# Substitutions in an antibody Fv against a cupin domain protein

The target is an (S)-ureidoglycine aminohydrolase cupin domain-containing protein from Actinomycetes.

Target sequence: MTDHLLAPNAVLQGADVALADNPLAPEDVVAGSPRSGIVSLAAVGDTEVGVWELGVGVVQDTEVDEAFVVLSGEATVDFADGTPSLELRAGSIGRLAAGARTTWTVRETLRKVYVA

Starting Fv, numbered sequentially along each chain: VH: QVQLKQSGPGLVQPSQSLSITCTVSGFSLTDARIHWVRQSPGKGLEWLGVIFADGSEIYNTPFTSRLSINKDNSKSQVFFKMNSLQSNDTAIYYCAREEKSERGGLDYWGQGTLVTVSA VL: DILLTQSPVILSVSPGERVSFSCRASQSVTNYLHWYQQRTNGSPRLLIKYASTLVDGIPSRFSGSGSGTDFTLSINSVESEDIADYYCQQSKGLLFTFGAGTKLELK

A model of the two together, with the target as the first chain:
Amino acid sequence: MTDHLLAPNAVLQGADVALADNPLAPEDVVAGSPRSGIVSLAAVGDTEVGVWELGVGVVQDTEVDEAFVVLSGEATVDFADGTPSLELRAGSIGRLAAGARTTWTVRETLRKVYVA
Amino acid sequence: QVQLKQSGPGLVQPSQSLSITCTVSGFSLTDARIHWVRQSPGKGLEWLGVIFADGSEIYNTPFTSRLSINKDNSKSQVFFKMNSLQSNDTAIYYCAREEKSERGGLDYWGQGTLVTVSA
Amino acid sequence: DILLTQSPVILSVSPGERVSFSCRASQSVTNYLHWYQQRTNGSPRLLIKYASTLVDGIPSRFSGSGSGTDFTLSINSVESEDIADYYCQQSKGLLFTFGAGTKLELK
Repeated sequence: MTDHLLAPNAVLQGADVALADNPLAPEDVVAGSPRSGIVSLAAVGDTEVGVWELGVGVVQDTEVDEAFVVLSGEATVDFADGTPSLELRAGSIGRLAAGARTTWTVRETLRKVYVA
Repeated sequence: QVQLKQSGPGLVQPSQSLSITCTVSGFSLTDARIHWVRQSPGKGLEWLGVIFADGSEIYNTPFTSRLSINKDNSKSQVFFKMNSLQSNDTAIYYCAREEKSERGGLDYWGQGTLVTVSA
Repeated sequence: DILLTQSPVILSVSPGERVSFSCRASQSVTNYLHWYQQRTNGSPRLLIKYASTLVDGIPSRFSGSGSGTDFTLSINSVESEDIADYYCQQSKGLLFTFGAGTKLELK
């Protein structure tokens, strides 16, 4: 309850938020040696607001229901089911459906704010 | 004016290493990705790998175990090293620029370095 | 890997004729398909990016079209300086691939 980094009536600069290591399962790393980081900032109602980062490389994932805003970086998200790919850059606002099987091709370390 | 300049041609003995330096001017290595491509009569143009603006590297699968790409941003230099060369590695080796965040192909190329692996 | 198949292997034409070069991808690359010219003893030169965008400084007789898997480079009136090899390349994936090329020669 006291471990939220973003207090009510306060602000953080998302680019400056320190992230904890988010180890990737080796079987999910398709190319390169990307590193991932994550931190939860606040609970707002039933949702979590946090910051997530993924370095240059190719990573597979299974998604949760989330909306996000990209702060920086460049990546493509491909979907196993043939859904058209997402092209992400600073300012992109996106949505991912729970259970979506994705491949993230990161060309510049991608940092995003998520709500999930 | 963007320019990529490669170290000169090389004669390499079998099983030895190849090293090529690509010196860039007219742009910063922090604003670009540098790709390496080789060309031979038998295989045409073959993409070898890339070093990204942040220094991360991705290699084509057959070369993962024997290729390394590094750079020094302050010297505007990219270093290509490939180990365990054989005769079928004889080719012209190029460095080429991709502008960061463009994905518009390779807009400037080095002059090429002819590498001959002796029998 | 995304395979690019170029055809024909050789195009033989007279000056002033229109020519077209074909490139087919093994899976969709959307518009991340680029065309290069390589003259004898030269490095590749980017002509067309994003399937159809003419690069600054390239003569307007060059044009590109297509998206997805089928792409065409055209020269509407061939000049002698256009004698070269022509390659397509995709940047959809992190691993770039090139076509095998088409040689343009004069009759």

All structures and binding outcomes here are computed rather than measured.

## VH S56I

VH S56, in CDR-H2, rests against target V56. Is isoleucine here predicted to help or hurt binding?

Prediction: It hurts. The mutant cannot be placed reliably on the target, so its contacts offer no explanation, though a branched side chain may be too bulky. The starting Fv remains the working design.

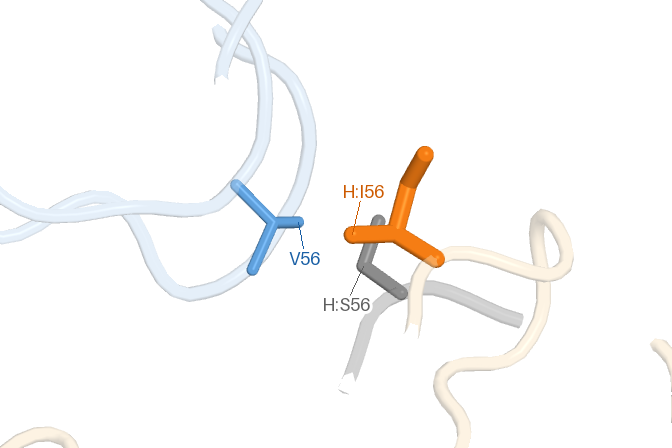
VH S56I beside target V56, with the old side chain gray, the new one orange and the target blue. Here and below, any dashes link polar atoms that lie close in one sampled model; the text counts only contacts that most of the models share.

## VH D54E

VH D54, in CDR-H2, only grazes target V56 and T109. Could glutamate cost the binder some of its modelled grip?

Prediction: No, the grip tightens. VH E54 lies against target V56 and hydrogen-bonds to the backbone and side chain of target T109, while VH I58 loses contact with target A31. The extra methylene probably brings the carboxylate within bonding reach. The substitution joins the working design.

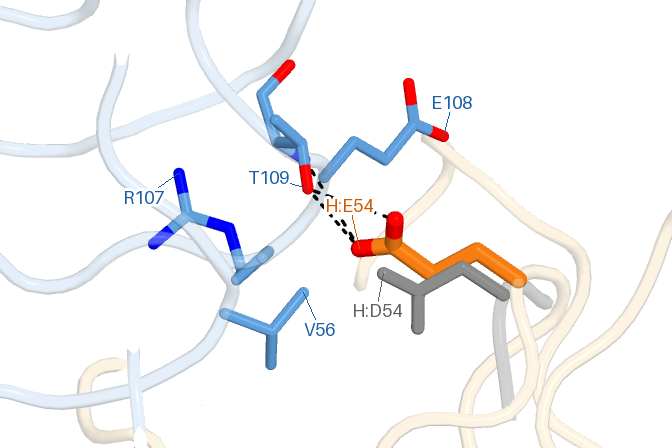
VH D54E with target V56, R107, E108 and T109.

## VH K100R

VH K100, in CDR-H3, leans on target E108. Does arginine make the computed association less stable?

Prediction: No, stability is about the same. Arginine keeps the contact and adds a salt bridge to target E108, whose benefit may be offset by the cost of stripping water from the charges. Lysine stays.

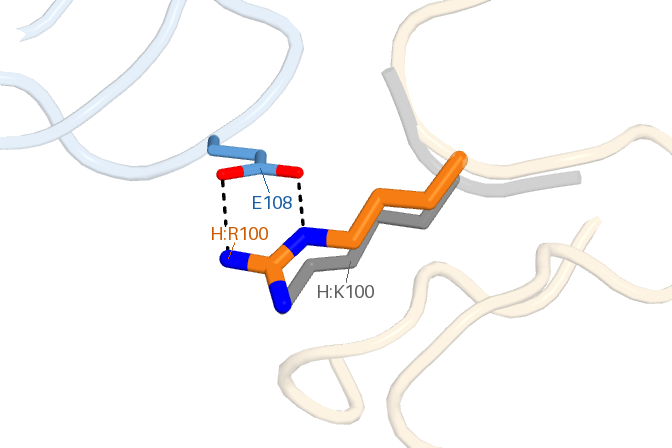
VH K100R with target E108.

## VL L94A

VL L94, in CDR-L3, sits against target G57, V58 and T105, all in strands. Does alanine improve predicted binding?

Prediction: Yes, binding goes up greatly. Alanine only brushes target V58 and T105, but VH I58 now meets target G57, and VL K92 hydrogen-bonds to target S85. Leucine's bulk may have kept the Fv from settling against the strands. The working design takes VL L94A.

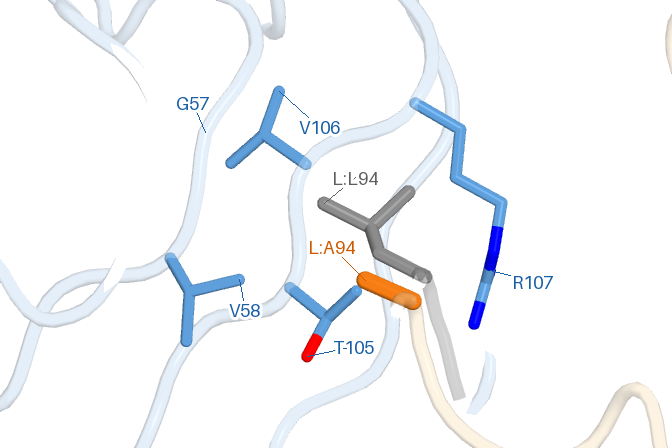
VL L94A with target G57, V58, T105, V106 and R107.

## VH S101G

VH S101, in CDR-H3, hydrogen-bonds to target E74 and E108. If you introduce glycine, does predicted binding go down?

Prediction: No, it goes up. Glycine makes only faint contact with those glutamates, so the contacts do not explain the gain. Its backbone freedom may let the loop relax. The substitution is carried forward.

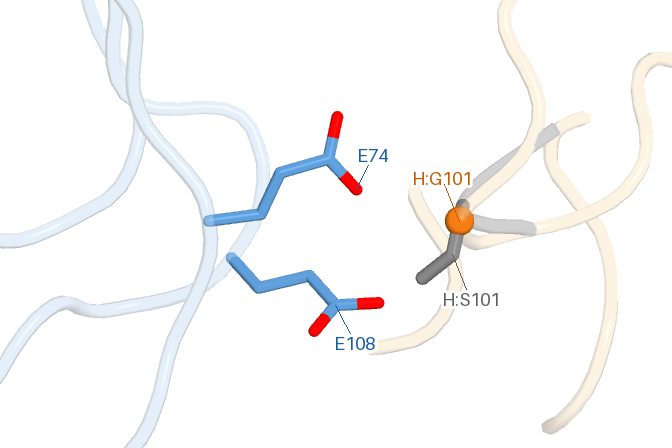
VH S101G with target E74 and E108.

## VH E54R

VH E54 touches target V56 and hydrogen-bonds to target T109. How would you characterise the impact of arginine on the modelled bound state?

Prediction: The bound state is strongly destabilised. No trustworthy arrangement of the complex emerges. A plausible cause is that arginine, longer and positively charged, cannot accept hydrogen bonds as the carboxylate does. The working design keeps glutamate.

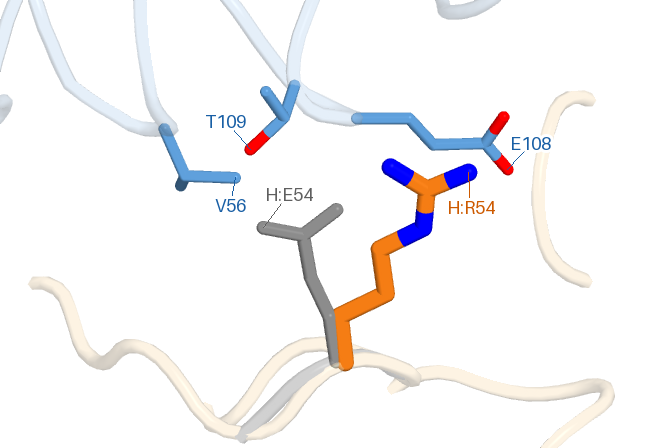
VH E54R laid onto the earlier design's pose, with target V56, E108 and T109.

## VH F52P

VH F52, in CDR-H2, lays its ring against target V56 and R107. Should we expect proline to help or hurt binding?

Prediction: It hurts badly. Proline reaches target V56 but not R107, and VH E54 loses its hold on target V56 and T109. Target E108 gains contact with VH R33 and hydrogen bonds from the backbone of VH A53 and E54. Proline probably reshapes the loop as well as removing the ring. Phenylalanine stays.

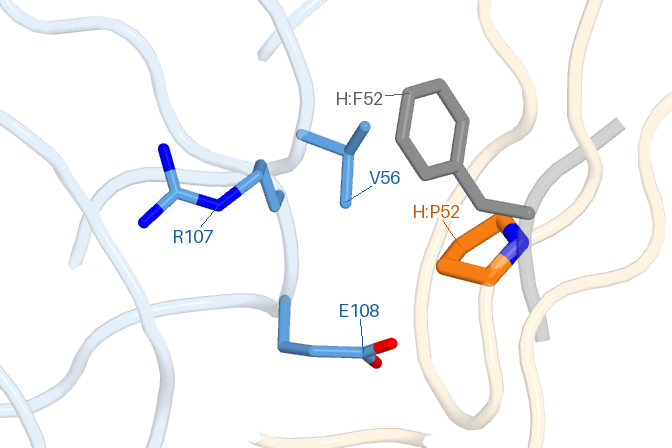
VH F52P with target V56, R107 and E108.

## VH K100R alongside VH S101G and VL L94A

VH K100, now next to a glycine, still rests on target E108. Could arginine cost the binder some of its predicted grip in this setting?

Prediction: No, the grip stays much as before. The salt bridge to target E108 forms again, suggesting that this extra pairing is worth little overall. The working design is unchanged.

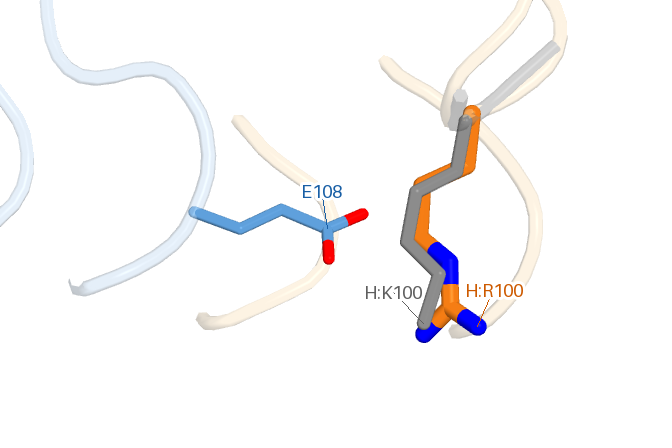
VH K100R beside target E108.

## VH R33K

VH R33, in CDR-H1, forms salt bridges with target E74 and E108 and lies against target R107 despite their like charges. Does lysine make the modelled association less stable?

Prediction: Yes, association becomes far less stable. Lysine finds no lasting contact with the target. VH E54 also loses its hydrogen bonds to target T109, and VH K100 leaves target E108. Arginine's broad guanidinium group probably spans the glutamates in a way that lysine's amine cannot. Arginine is retained.

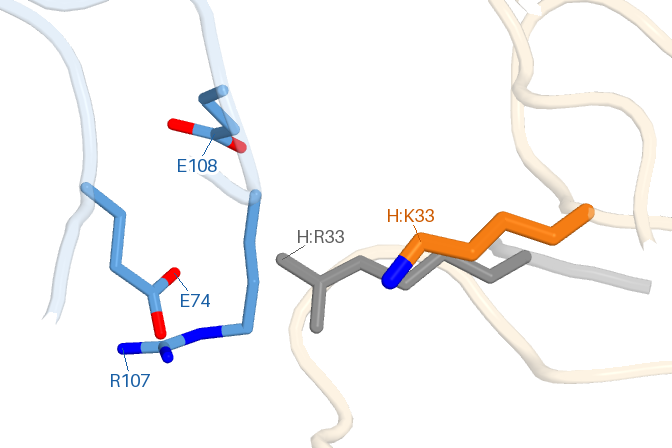
VH R33K with target E74, R107 and E108.

## VH R103H

VH R103, in CDR-H3, hydrogen-bonds to target T76, forms a salt bridge with target E87 and presses against the like-charged target R107. Does histidine improve computed binding?

Prediction: No, the mutant binds worse. Histidine touches and hydrogen-bonds to target R107, but the links to T76 and E87 are gone. It is likely too short, and too seldom charged, to maintain them. The mutant is set aside.

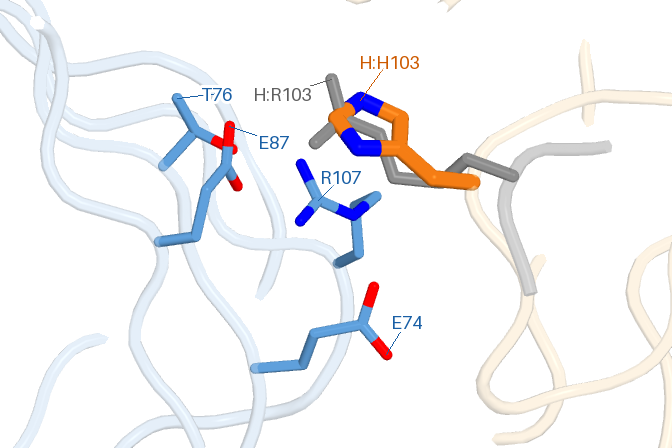
VH R103H with target E74, T76, E87 and R107.

## VH F52Y

VH F52 contacts target V56 and R107. If you introduce tyrosine, does expected binding go down?

Prediction: No, it holds roughly steady. Tyrosine meets the same residues, which suggests that the ring does the work and the hydroxyl adds little. Phenylalanine remains in the working design.

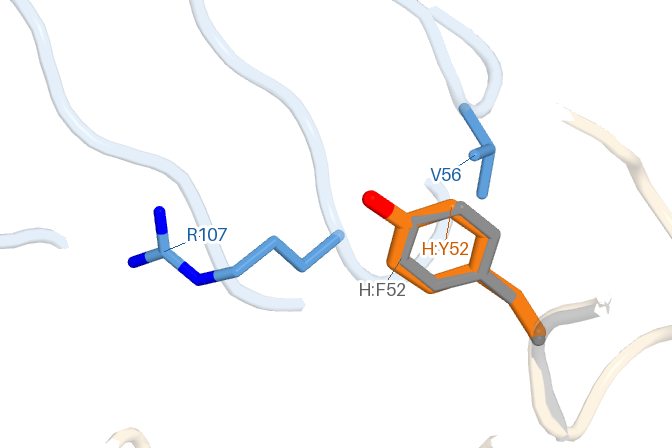
VH F52Y with target V56 and R107.

## VH R103D

VH R103 bonds to target T76 and E87 while sitting close to the positive target R107. What impact does the negatively charged aspartate have on the computed bound state?

Prediction: The bound state is destabilised. Aspartate forms a salt bridge with target R107, and VL K92 picks one up with target E87. However, arginine's bonds are lost and the new carboxylate lies near the negative target E74, which probably outweighs those gains. Arginine stays.

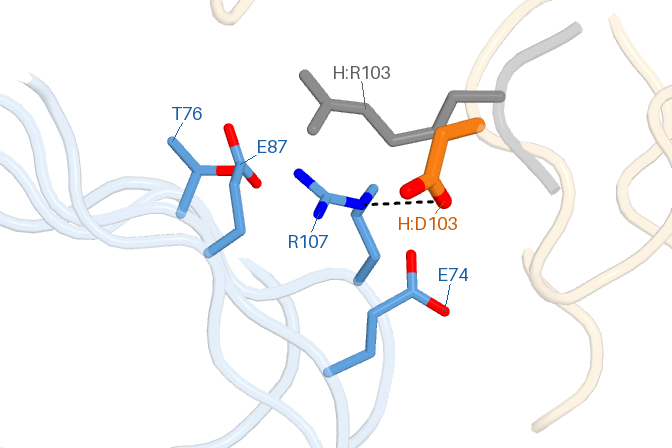
VH R103D with target E74, T76, E87 and R107.

## VH F52E

VH F52 offers an aromatic surface to target V56 and R107. Does glutamate help or hurt modelled binding?

Prediction: It hurts a great deal. Glutamate stays against target R107, without a salt bridge, and loses V56. VH I58 now touches target V56 and VH E54 touches target E108, but a charged group seems a poor replacement for the nonpolar ring. The substitution is dropped.

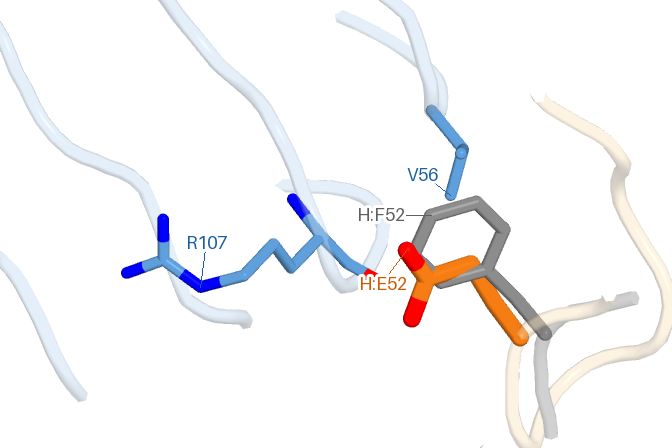
VH F52E with target V56 and R107.

## VH K100S

The long side chain of VH K100 lies against target E108. Could serine cost the binder some of its expected grip?

Prediction: Yes, the grip loosens. Serine hardly reaches target E108, although the backbone of VL K92 gains a hydrogen bond to target R107. Since lysine and arginine perform alike, length, positive charge or both probably matter here. Lysine is kept.

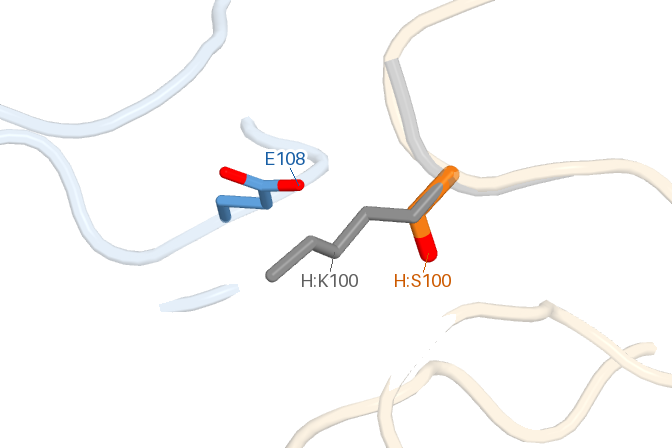
VH K100S with target E108.

## VH R103Y

VH R103 engages target T76, E87 and R107. Does tyrosine make the predicted association less stable?

Prediction: Yes, association becomes much less stable. Tyrosine rests against target E87 and R107, and VL Y32 gains a hydrogen bond to target E87. As with histidine and aspartate, this position loses its bonds to target T76 and E87, and the rigid ring may also fit poorly. Arginine remains.

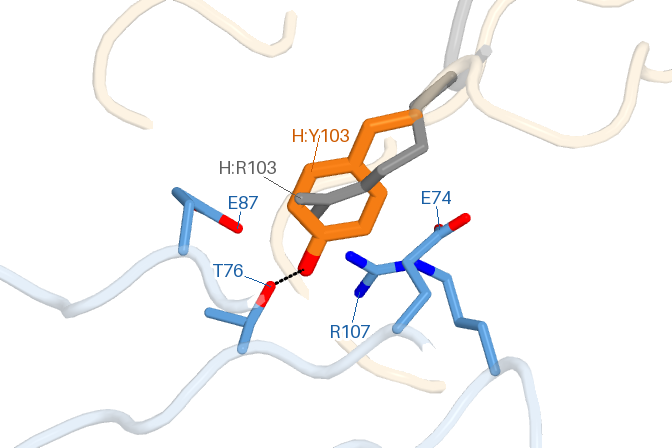
VH R103Y with target E74, T76, E87 and R107.

## VH D54E/S101G with VL L94A

The best design overall carries VH D54E/S101G and VL L94A. It is predicted to bind far better than the starting Fv, and its interface is modelled with confidence.

Final sequence: VH: QVQLKQSGPGLVQPSQSLSITCTVSGFSLTDARIHWVRQSPGKGLEWLGVIFAEGSEIYNTPFTSRLSINKDNSKSQVFFKMNSLQSNDTAIYYCAREEKGERGGLDYWGQGTLVTVSA VL: DILLTQSPVILSVSPGERVSFSCRASQSVTNYLHWYQQRTNGSPRLLIKYASTLVDGIPSRFSGSGSGTDFTLSINSVESEDIADYYCQQSKGALFTFGAGTKLELK

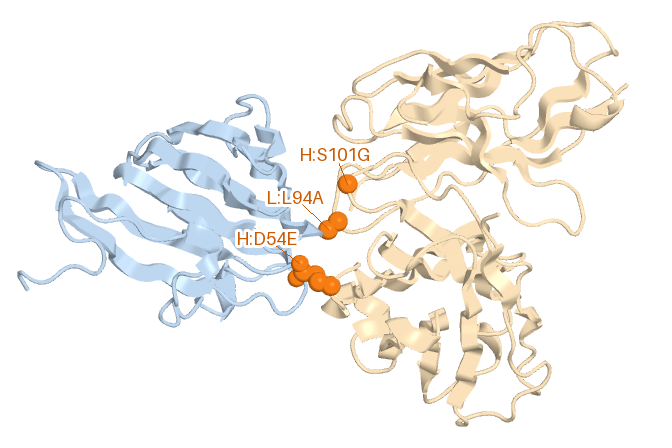
The whole final complex, with the target pale blue, the binder pale orange and the side chains that differ from the start as orange spheres.

The predictions favor arginine at VH 33, pairing with target E74 and E108, and at VH 103, reaching target T76 and E87, even though both lie near target R107. They also favor an aromatic ring at VH 52 against target V56 and R107, glutamate at VH 54 to reach target T109, and a long, positive side chain at VH 100 beside target E108. VH I58 on target G57 and the salt bridge from VL K92 to target D78 complete the interface, though no mutant tests them.

Elsewhere the predictions favor small residues: alanine over leucine at VL 94, glycine over serine at VH 101, and serine over isoleucine at VH 56. They argue against lysine at VH 33, losing the ring at VH 52, reversing the charge at VH 54, serine at VH 100, and histidine, aspartate or tyrosine at VH 103.